Mutating a minibinder against a DUF366 domain-containing protein

The surface this binder covers is formed mostly by loops, bordered by a stretch of helix and some strand, and it mixes hydrophobic side chains with acidic ones and exposed backbone. It belongs to a DUF366 domain-containing protein from Methanosarcinales.

Target sequence: MLMIYRILTGTIKYDGSQIAPLWAYDMGIEGDSIVIFHGPMDVTPDNMKDLEDRKAKKTIRGDQLIHIIVERFDSPASMRLAYYMQRLLIVCIKDTLDKHGIKTIRNGDDLFIDDRKLTVSIASAGVSSEKIHCGINITTQGTPDDVKTAALEEFGIKEWETLAQEIARTFVHEYGDIESDIVKTKSL

Starting binder, 64 residues: SADLANMSPEEREQAYELAKIEKYLDKAERAARGEDGDDFYSSKFSPDFIEKLREIYEAYKARQ

Here is the predicted structure of the unmutated complex.
């Protein structure tokens, strides 16, 4: 099954509630999907999936980010696959940024400009799907005081939609190439 | 109900997800029988995706 991508219009806040089963289906997207929008981020403790973040009462916020939500349906869904897909998404973002001359350092599921955090992400799995969110800072305004942050505005990125489309196409291509390779090797 | 009061948070989340899948499978089945009326946006009921949701649902129920 090919992954469907969609870029949403308007400003939409990410609060963590979007990491939910069949979220894209509620918007009419039937299948595996990567959905991209932009807007502020303000994740409440109740919506935090990372136990260490919740215990530390971390603040996950920012005034303007690109938000990427991936949902893949499986029987059953797998946390292991969710983490590998999260890493693949981060690599696709890094590759896209490299094409724009933006050099990042990847540490696991995080991208940095020098020692300043450019991205935030989370992976989860339920009964039916693996789910990923990744936020990419467009500005550093509104980010937590205790985190050194970087943002795309430092590089003159004015049109977030072009970058979002490139990321989505790259990820969808990688996803489809993997699925094709799986088919080619099943006869072994 | 008493069933909800006895579920762990994880069990409640799984029950919610399962109920949501059941709802969409039922809607797709009704649309295939013509019971929901004519909806020119029948792409909401992609046969491939509905079949995948059915496989997920039945596999989950078989593990219960």
């Amino acid at each position: 099954m090919l992954m469907i991508y969609r870029i949403l219009t308007g400003t939409i806040k990410y609060d963590g509630s979007q990491i939910a089963p069949l979220w894209a289906y509620d918007m009419g997207i039937e299948g595996d999907s990567i959905v991209i929008f932009h807007g502020p981020m303000d994740v409440t403790p109740d919506n935090m999936k990372d136990l260490e973040d919740r215990k530390a009462k971390k603040t996950i916020r920012g005034d303007q980010l690109i938000h990427i939500i991936v949902e893949r349906f499986d029987s059953p869904a797998s946390m292991r696959l969710a983490y590998y897909m999260q890493r693949l998404l981060i690599v696709c973002i890094k590759d896209t940024l490299d094409k724009h001359g933006i050099k990042t350092i990847r540490n696991g599921d995080d991208l940095f400009i020098d020692d300043r955090k450019l991205t935030v992400s989370i992976a989860s799995a339920g009964v039916s799907s693996e789910k990923i969110h990744c936020g990419i800072n467009i500005t550093t305004q509104g980010t937590p005081d205790d985190v050194k942050t970087a943002a795309l505005e430092e590089f003159g990125i004015k049109e977030w939609e072009t970058l979002a489309q490139e990321i989505a196409r790259t990820f969808v291509h990688e996803y489809g190439d993997i699925e094709s390779d799986i088919v080619k090797t099943k006869s072994l | 109900s008493a069933d909800l009061a006895n579920m762990s948070p994880e069990e409640r989340e799984q029950a919610y997800e399962l109920a949501k899948i059941e709802k969409y499978l039922d809607k797709a089945e009704r649309a295939a029988r013509g019971e929901d009326g004519d909806d020119f946006y029948s792409s909401k009921f992609s046969p491939d995706f509905i079949e995948k949701l059915r496989e997920i649902y039945e596999a989950y129920k078989a593990r219960q």

The binder's first helix lies against target P21, L22, Y25, D26, V127 and S128. A connecting loop meets target Y25 and E30, and the second helix crosses target F73. All structures and effects on binding described here come from computation, with nothing measured. Each design is compared with the parent, the best sequence so far, and all mutations are in the binder.

Design 1. Mutating F to L at position 45, I to F at 50, K to I at 52 and E to Y at 55 sharply reduces predicted binding. In the parent, K52 of the second helix lies against target M1 and F73 and hydrogen bonds to the F73 backbone, which an isoleucine side chain cannot do. The variant cannot be placed reliably, so blame among the four mutations is uncertain.

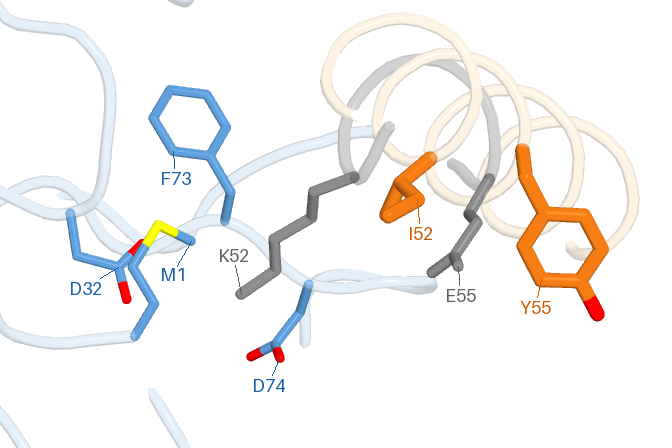
K52I and E55Y, overlaid on the parent's pose near target M1, D32 and F73, with old side chains gray, new ones orange and target residues blue. The close-ups each come from a single predicted structure, whose polar contacts are dashed; only those that persist from model to model count as bonds in the text.

Design 2. With S to N at position 42 and F to N at 45, the modelled interface improves. Both lie in the loop, and position 42 makes no steady contact before or after. N45 only grazes target Y25 and E30, giving up the backbone hydrogen bond from F45 to E30. Asparagine may suit the loop's shape or exposure, but the contacts do not explain the gain. This design becomes the parent.

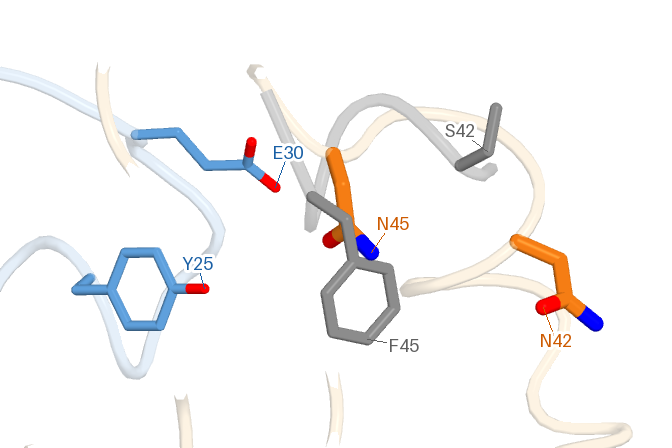
F45N and S42N beside target Y25 and E30.

Design 3. N to K at position 45 and F to E at 49 are together predicted to be very harmful. The parent's F49, in the second helix, nestles among target M1, Y25, E30, G31 and F73. No dependable binding mode emerges, plausibly because glutamate removes the ring and puts a negative charge beside target E30.

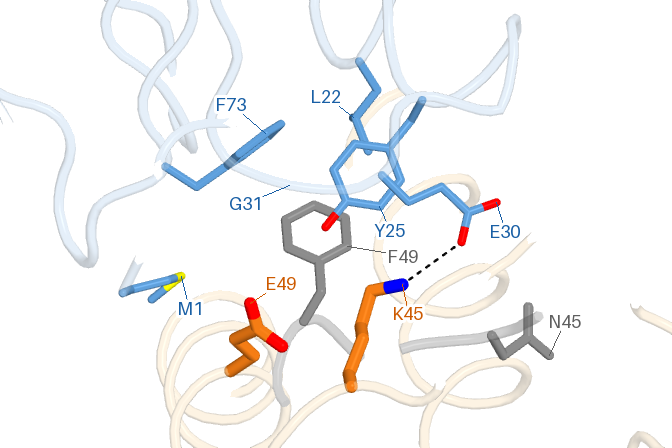
F49E and N45K near target Y25, E30, G31 and F73.

Design 4. After K to A at position 20, Y to F at 41, N to F at 45 and K to R at 52, predicted affinity falls steeply. In the first helix, K20 had a salt bridge to target D26 and a hydrogen bond to the target P21 backbone, and alanine loses both. R52 keeps the lysine's contacts, F45 regains its backbone bond, and F41 stays clear of the target. The loss of K20 is therefore the leading suspect.

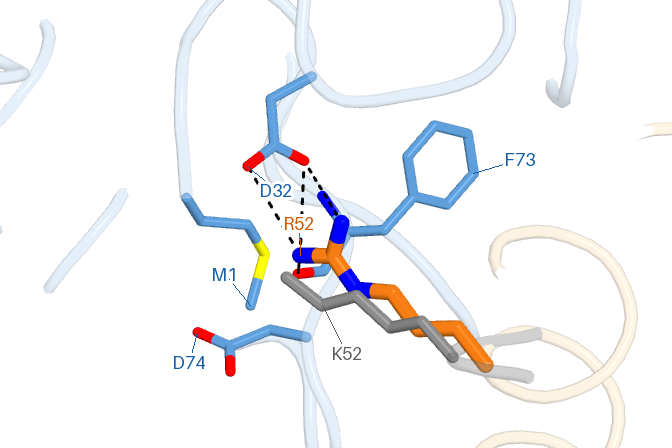
K52R among target M1, D32, F73 and D74.

Design 5. The modelled interface deteriorates with I to V at position 21 and K to P at 44. Either side chain at 21, in the first helix, merely brushes target L22 and S128, while the loop proline loses a faint contact with target E30. Elsewhere, binder K52 loses its hydrogen bond and binder E17 gains a salt bridge to target K131. These mixed changes offer no clear explanation.

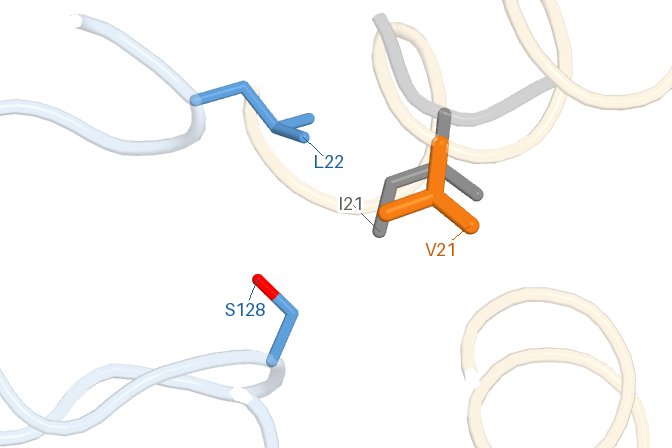
I21V next to target L22 and S128.

Design 6. Y to W at position 24, paired with L to G at 53, greatly reduces predicted binding. The parent's Y24 rests on target Y25 and hydrogen bonds to D26, while its L53 covers target L22 and F73. The variant's placement is unreliable. Tryptophan may be too bulky, and glycine both removes a hydrophobic contact and tends to loosen a helix.

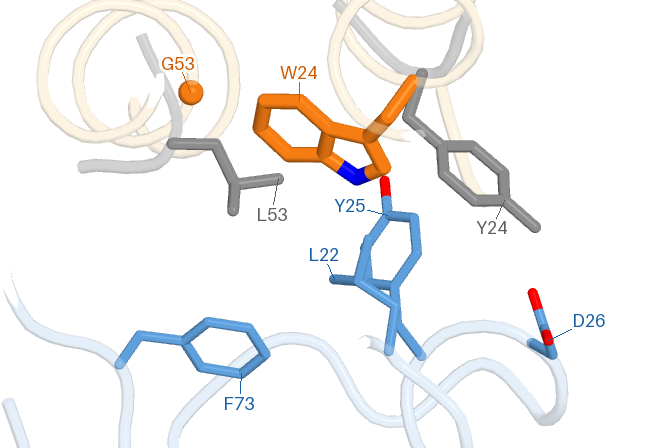
Y24W and L53G, overlaid on the parent's pose near target L22, Y25, D26 and F73.

Design 7. When E goes to I at position 17 and F to H at 49, predicted affinity drops heavily. From the first helix, the parent's E17 hydrogen bonds to the backbone of target V127 and S128 and to the S128 side chain. Isoleucine cannot replace those bonds, and histidine is smaller and more polar than phenylalanine. Either could explain why no convincing complex is found.

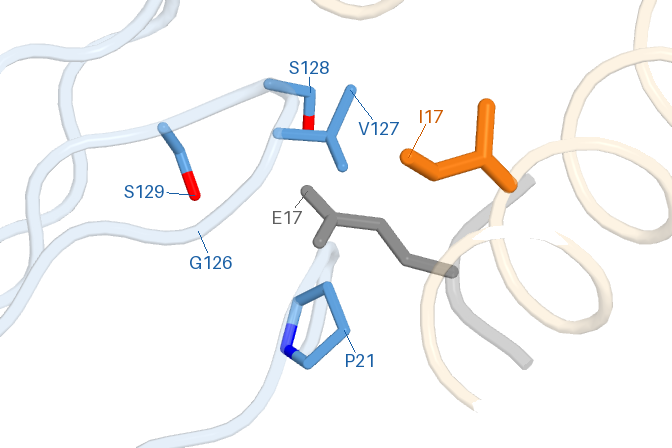
E17I, overlaid on the parent's pose near target P21, V127 and S128.

Design 8. The combination of E to A at position 13, E to N at 17, K to R at 20 and L to K at 53 is predicted to be severely harmful. Asparagine lacks the reach and charge of E17, and lysine brings charge to the hydrophobic target pair L22 and F73. Without a trustworthy structure, little can be said about R20, or about losing the marginal contact of E13 with target K49.

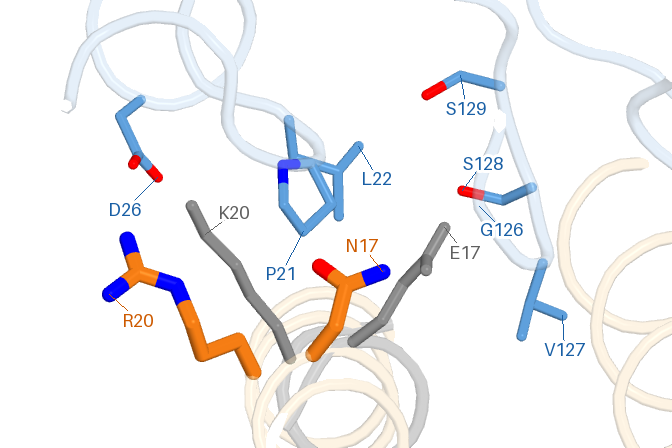
K20R and E17N, overlaid on the parent's pose near target P21, D26, V127 and S128.

Design 9. Q to M at position 14 and L to F at 53 cause a large fall in predicted affinity. M14, in the first helix, meets target V127 as glutamine did. F53 keeps target L22 and F73 and adds Y25, but binder S46 loses its backbone hydrogen bond to target E30, and binder F49 loses touch with E30 too. The larger ring may displace its neighbors.

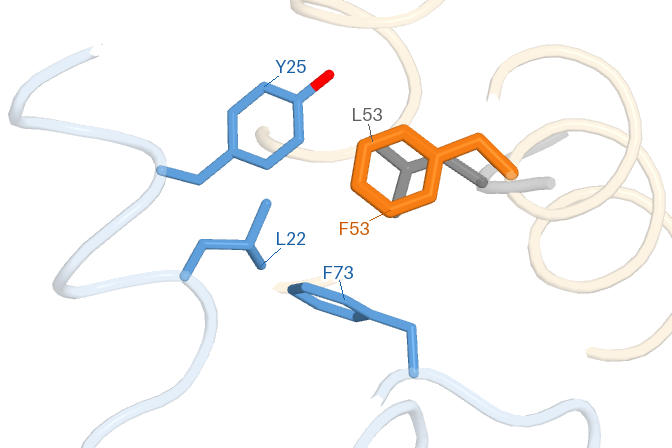
F53, from mutation L53F, against target L22, Y25 and F73.

Design 10. Predicted binding is much reduced by E to D at position 17 with L to Y at 18. Y18 makes fuller contact with target V127 than leucine did. D17 still hydrogen bonds to target S128 but loses the bond to the V127 backbone. Aspartate preserves the charge, so reach may matter here, although the tyrosine could also contribute.

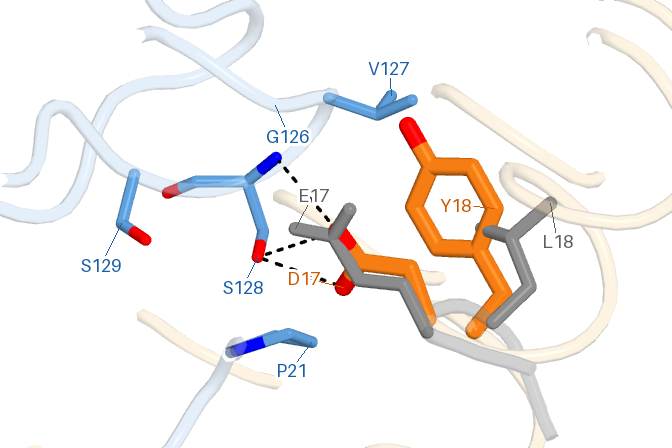
E17D and L18Y beside target P21, V127 and S128.

Design 11. With S to N at position 46 and L to K at 53, the modelled interface deteriorates badly. The parent's S46, in the loop, bonds to target E30 through its backbone, which asparagine could also do. The likelier problem is lysine against hydrophobic target L22 and F73, though the structure is too uncertain to confirm this.

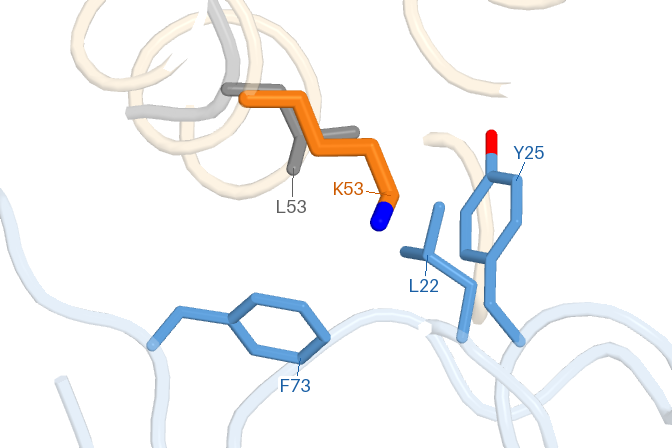
L53K, overlaid on the parent's pose near target L22, Y25 and F73.

Design 12. Changing I to E at position 56 and A to I at 59 lowers predicted affinity substantially. In the second helix, the parent's I56 fits against target F73, D74, S75 and S128, while A59 just skims S75. No credible binding mode remains. Glutamate beside acidic target D74 is a probable cause, and added bulk at 59 a possible one.

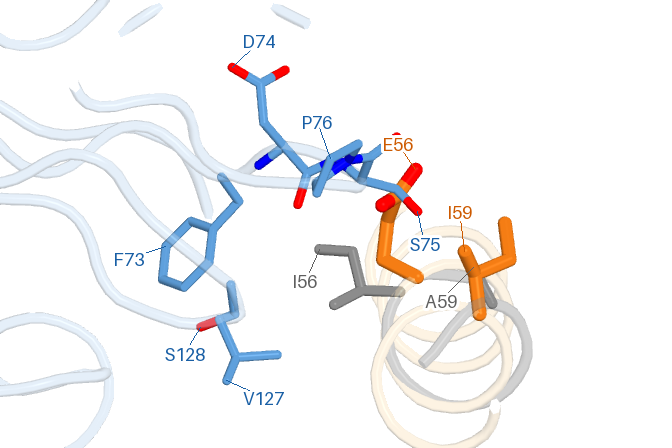
I56E and A59I, overlaid on the parent's pose near target F73, D74 and S75.

Design 13. With I to V at position 21, Y to F at 24, S to V at 43 and K to P at 44, predicted binding is improved. F24 stays against target Y25 without the hydrogen bond to D26, and V43 and P44 lightly touch target Y25 and E30. Binder E17 adds contact with target G126, a hydrogen bond to the S129 backbone and a salt bridge to K131. V21 and P44 were unfavorable by themselves in design 5, so the gain appears to need F24, V43 or both. All four pass into the new parent.

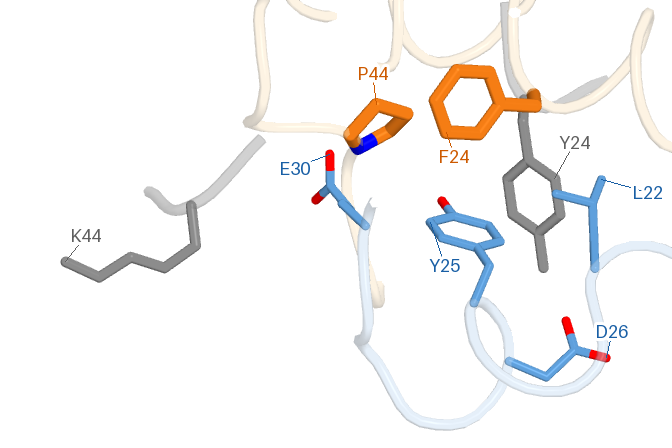
Y24F and K44P near target Y25, D26 and E30.

Design 14. E to D at position 17, F to Y at 24, L to F at 53 and R to E at 63 together make the modelled interface far poorer. The variant has no reliable placement. Shortening E17 probably disrupts its bonds to target V127, S128, S129 and K131, but F53 also appeared in an unfavorable design, and the effects of Y24 and E63 cannot be separated out.

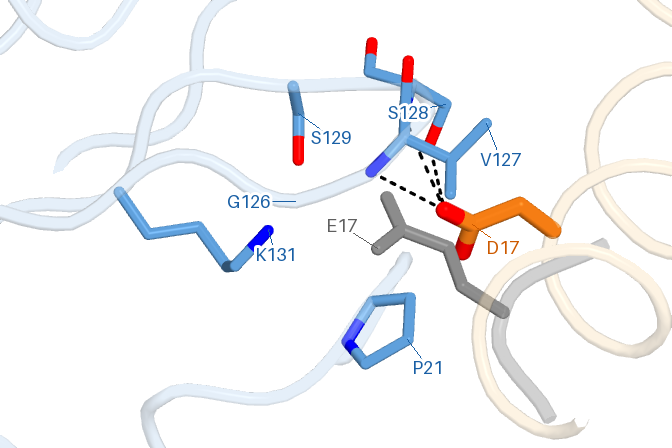
E17D near target V127, S128, S129 and K131.

Design 15. Mutating Q to W at position 14 and V to E at 43 is predicted to be strongly harmful. Tryptophan gains no partner beyond target V127. E43 loses the valine's light contacts, and binder N42 loses a hydrogen bond that it makes in the parent to the target Y25 backbone. Repulsion from target E30 may shift the loop.

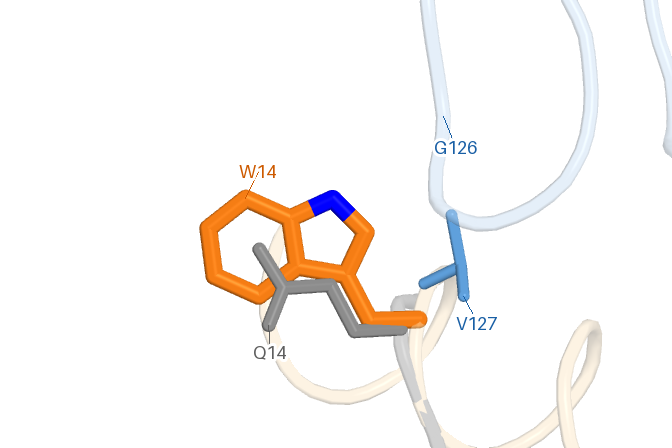
Q14W beside target G126 and V127.

Design 16. Predicted affinity falls a long way with F to Y at position 49 and E to A at 55, and the variant cannot be positioned with confidence. The parent's E55 hardly reaches target S75, whereas its F49 is surrounded by target M1, L22, E30, G31 and F73. This suggests that the site may not accommodate even an added hydroxyl.

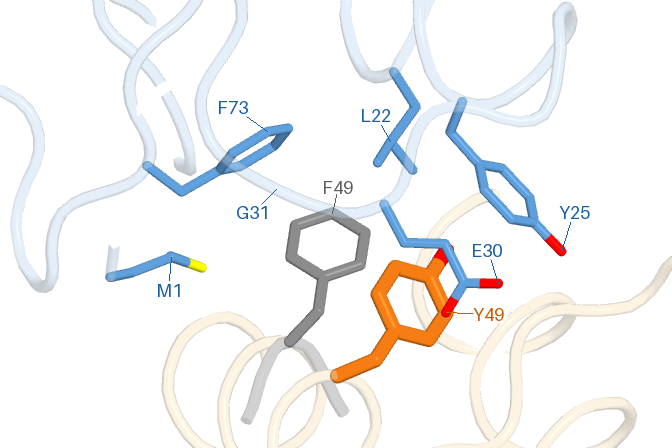
F49Y, overlaid on the parent's pose among target M1, L22, E30, G31 and F73.

Design 17. S to N at position 46 and L to Y at 53 markedly reduce predicted binding. N46 adds a hydrogen bond to the target E30 backbone, and Y53 adds contact with target L22 and a hydrogen bond to S128. However, binder E17 loses its bond to target S129, binder K20 leaves target L22, and binder I56 leaves target F73. The new bonds seem to come at the expense of the surrounding fit.

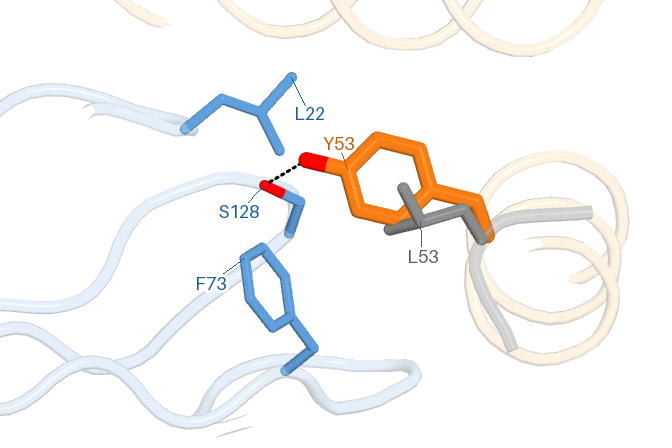
L53Y among target L22, F73 and S128.

Design 13 is the best overall, with a confidently modelled interface and much better predicted binding than the start. It carries I21V, Y24F, S42N, S43V, K44P and F45N.

Final binder: SADLANMSPEEREQAYELAKVEKFLDKAERAARGEDGDDFYNVPNSPDFIEKLREIYEAYKARQ

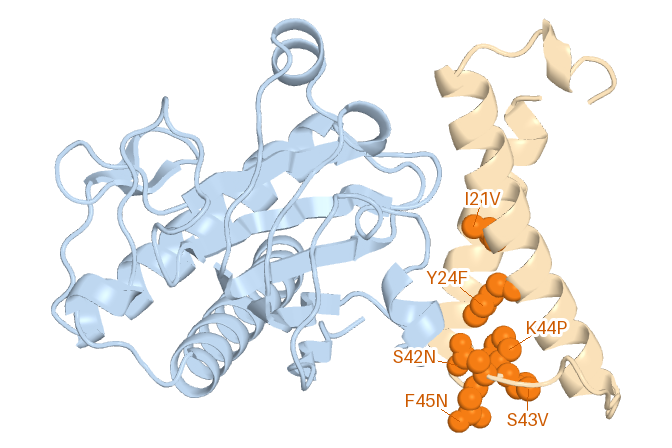
The final complex, with the target pale blue, the binder pale orange and mutated side chains as orange spheres.

Because mutations always came in groups, the preference at any one position is an inference. On the first helix, the predictions favor a long acidic side chain, E17, for the target backbone from V127 to S129 and for K131. They also favor a basic K20 for target D26 and an aromatic F24 against target Y25. On the second helix, they favor F49, L53 and I56 as hydrophobic cover around target F73, with long, basic K52 alongside.

The loop holds target Y25 and E30 largely through backbone hydrogen bonds from N42, N45 and S46. Most retained mutations lie here, around an unchanged set of core contacts. The predictions argue against shortening or neutralizing E17, truncating K20, adding polarity at 49 or 56, placing acid at 43, or exchanging L53 for glycine, lysine or an aromatic residue.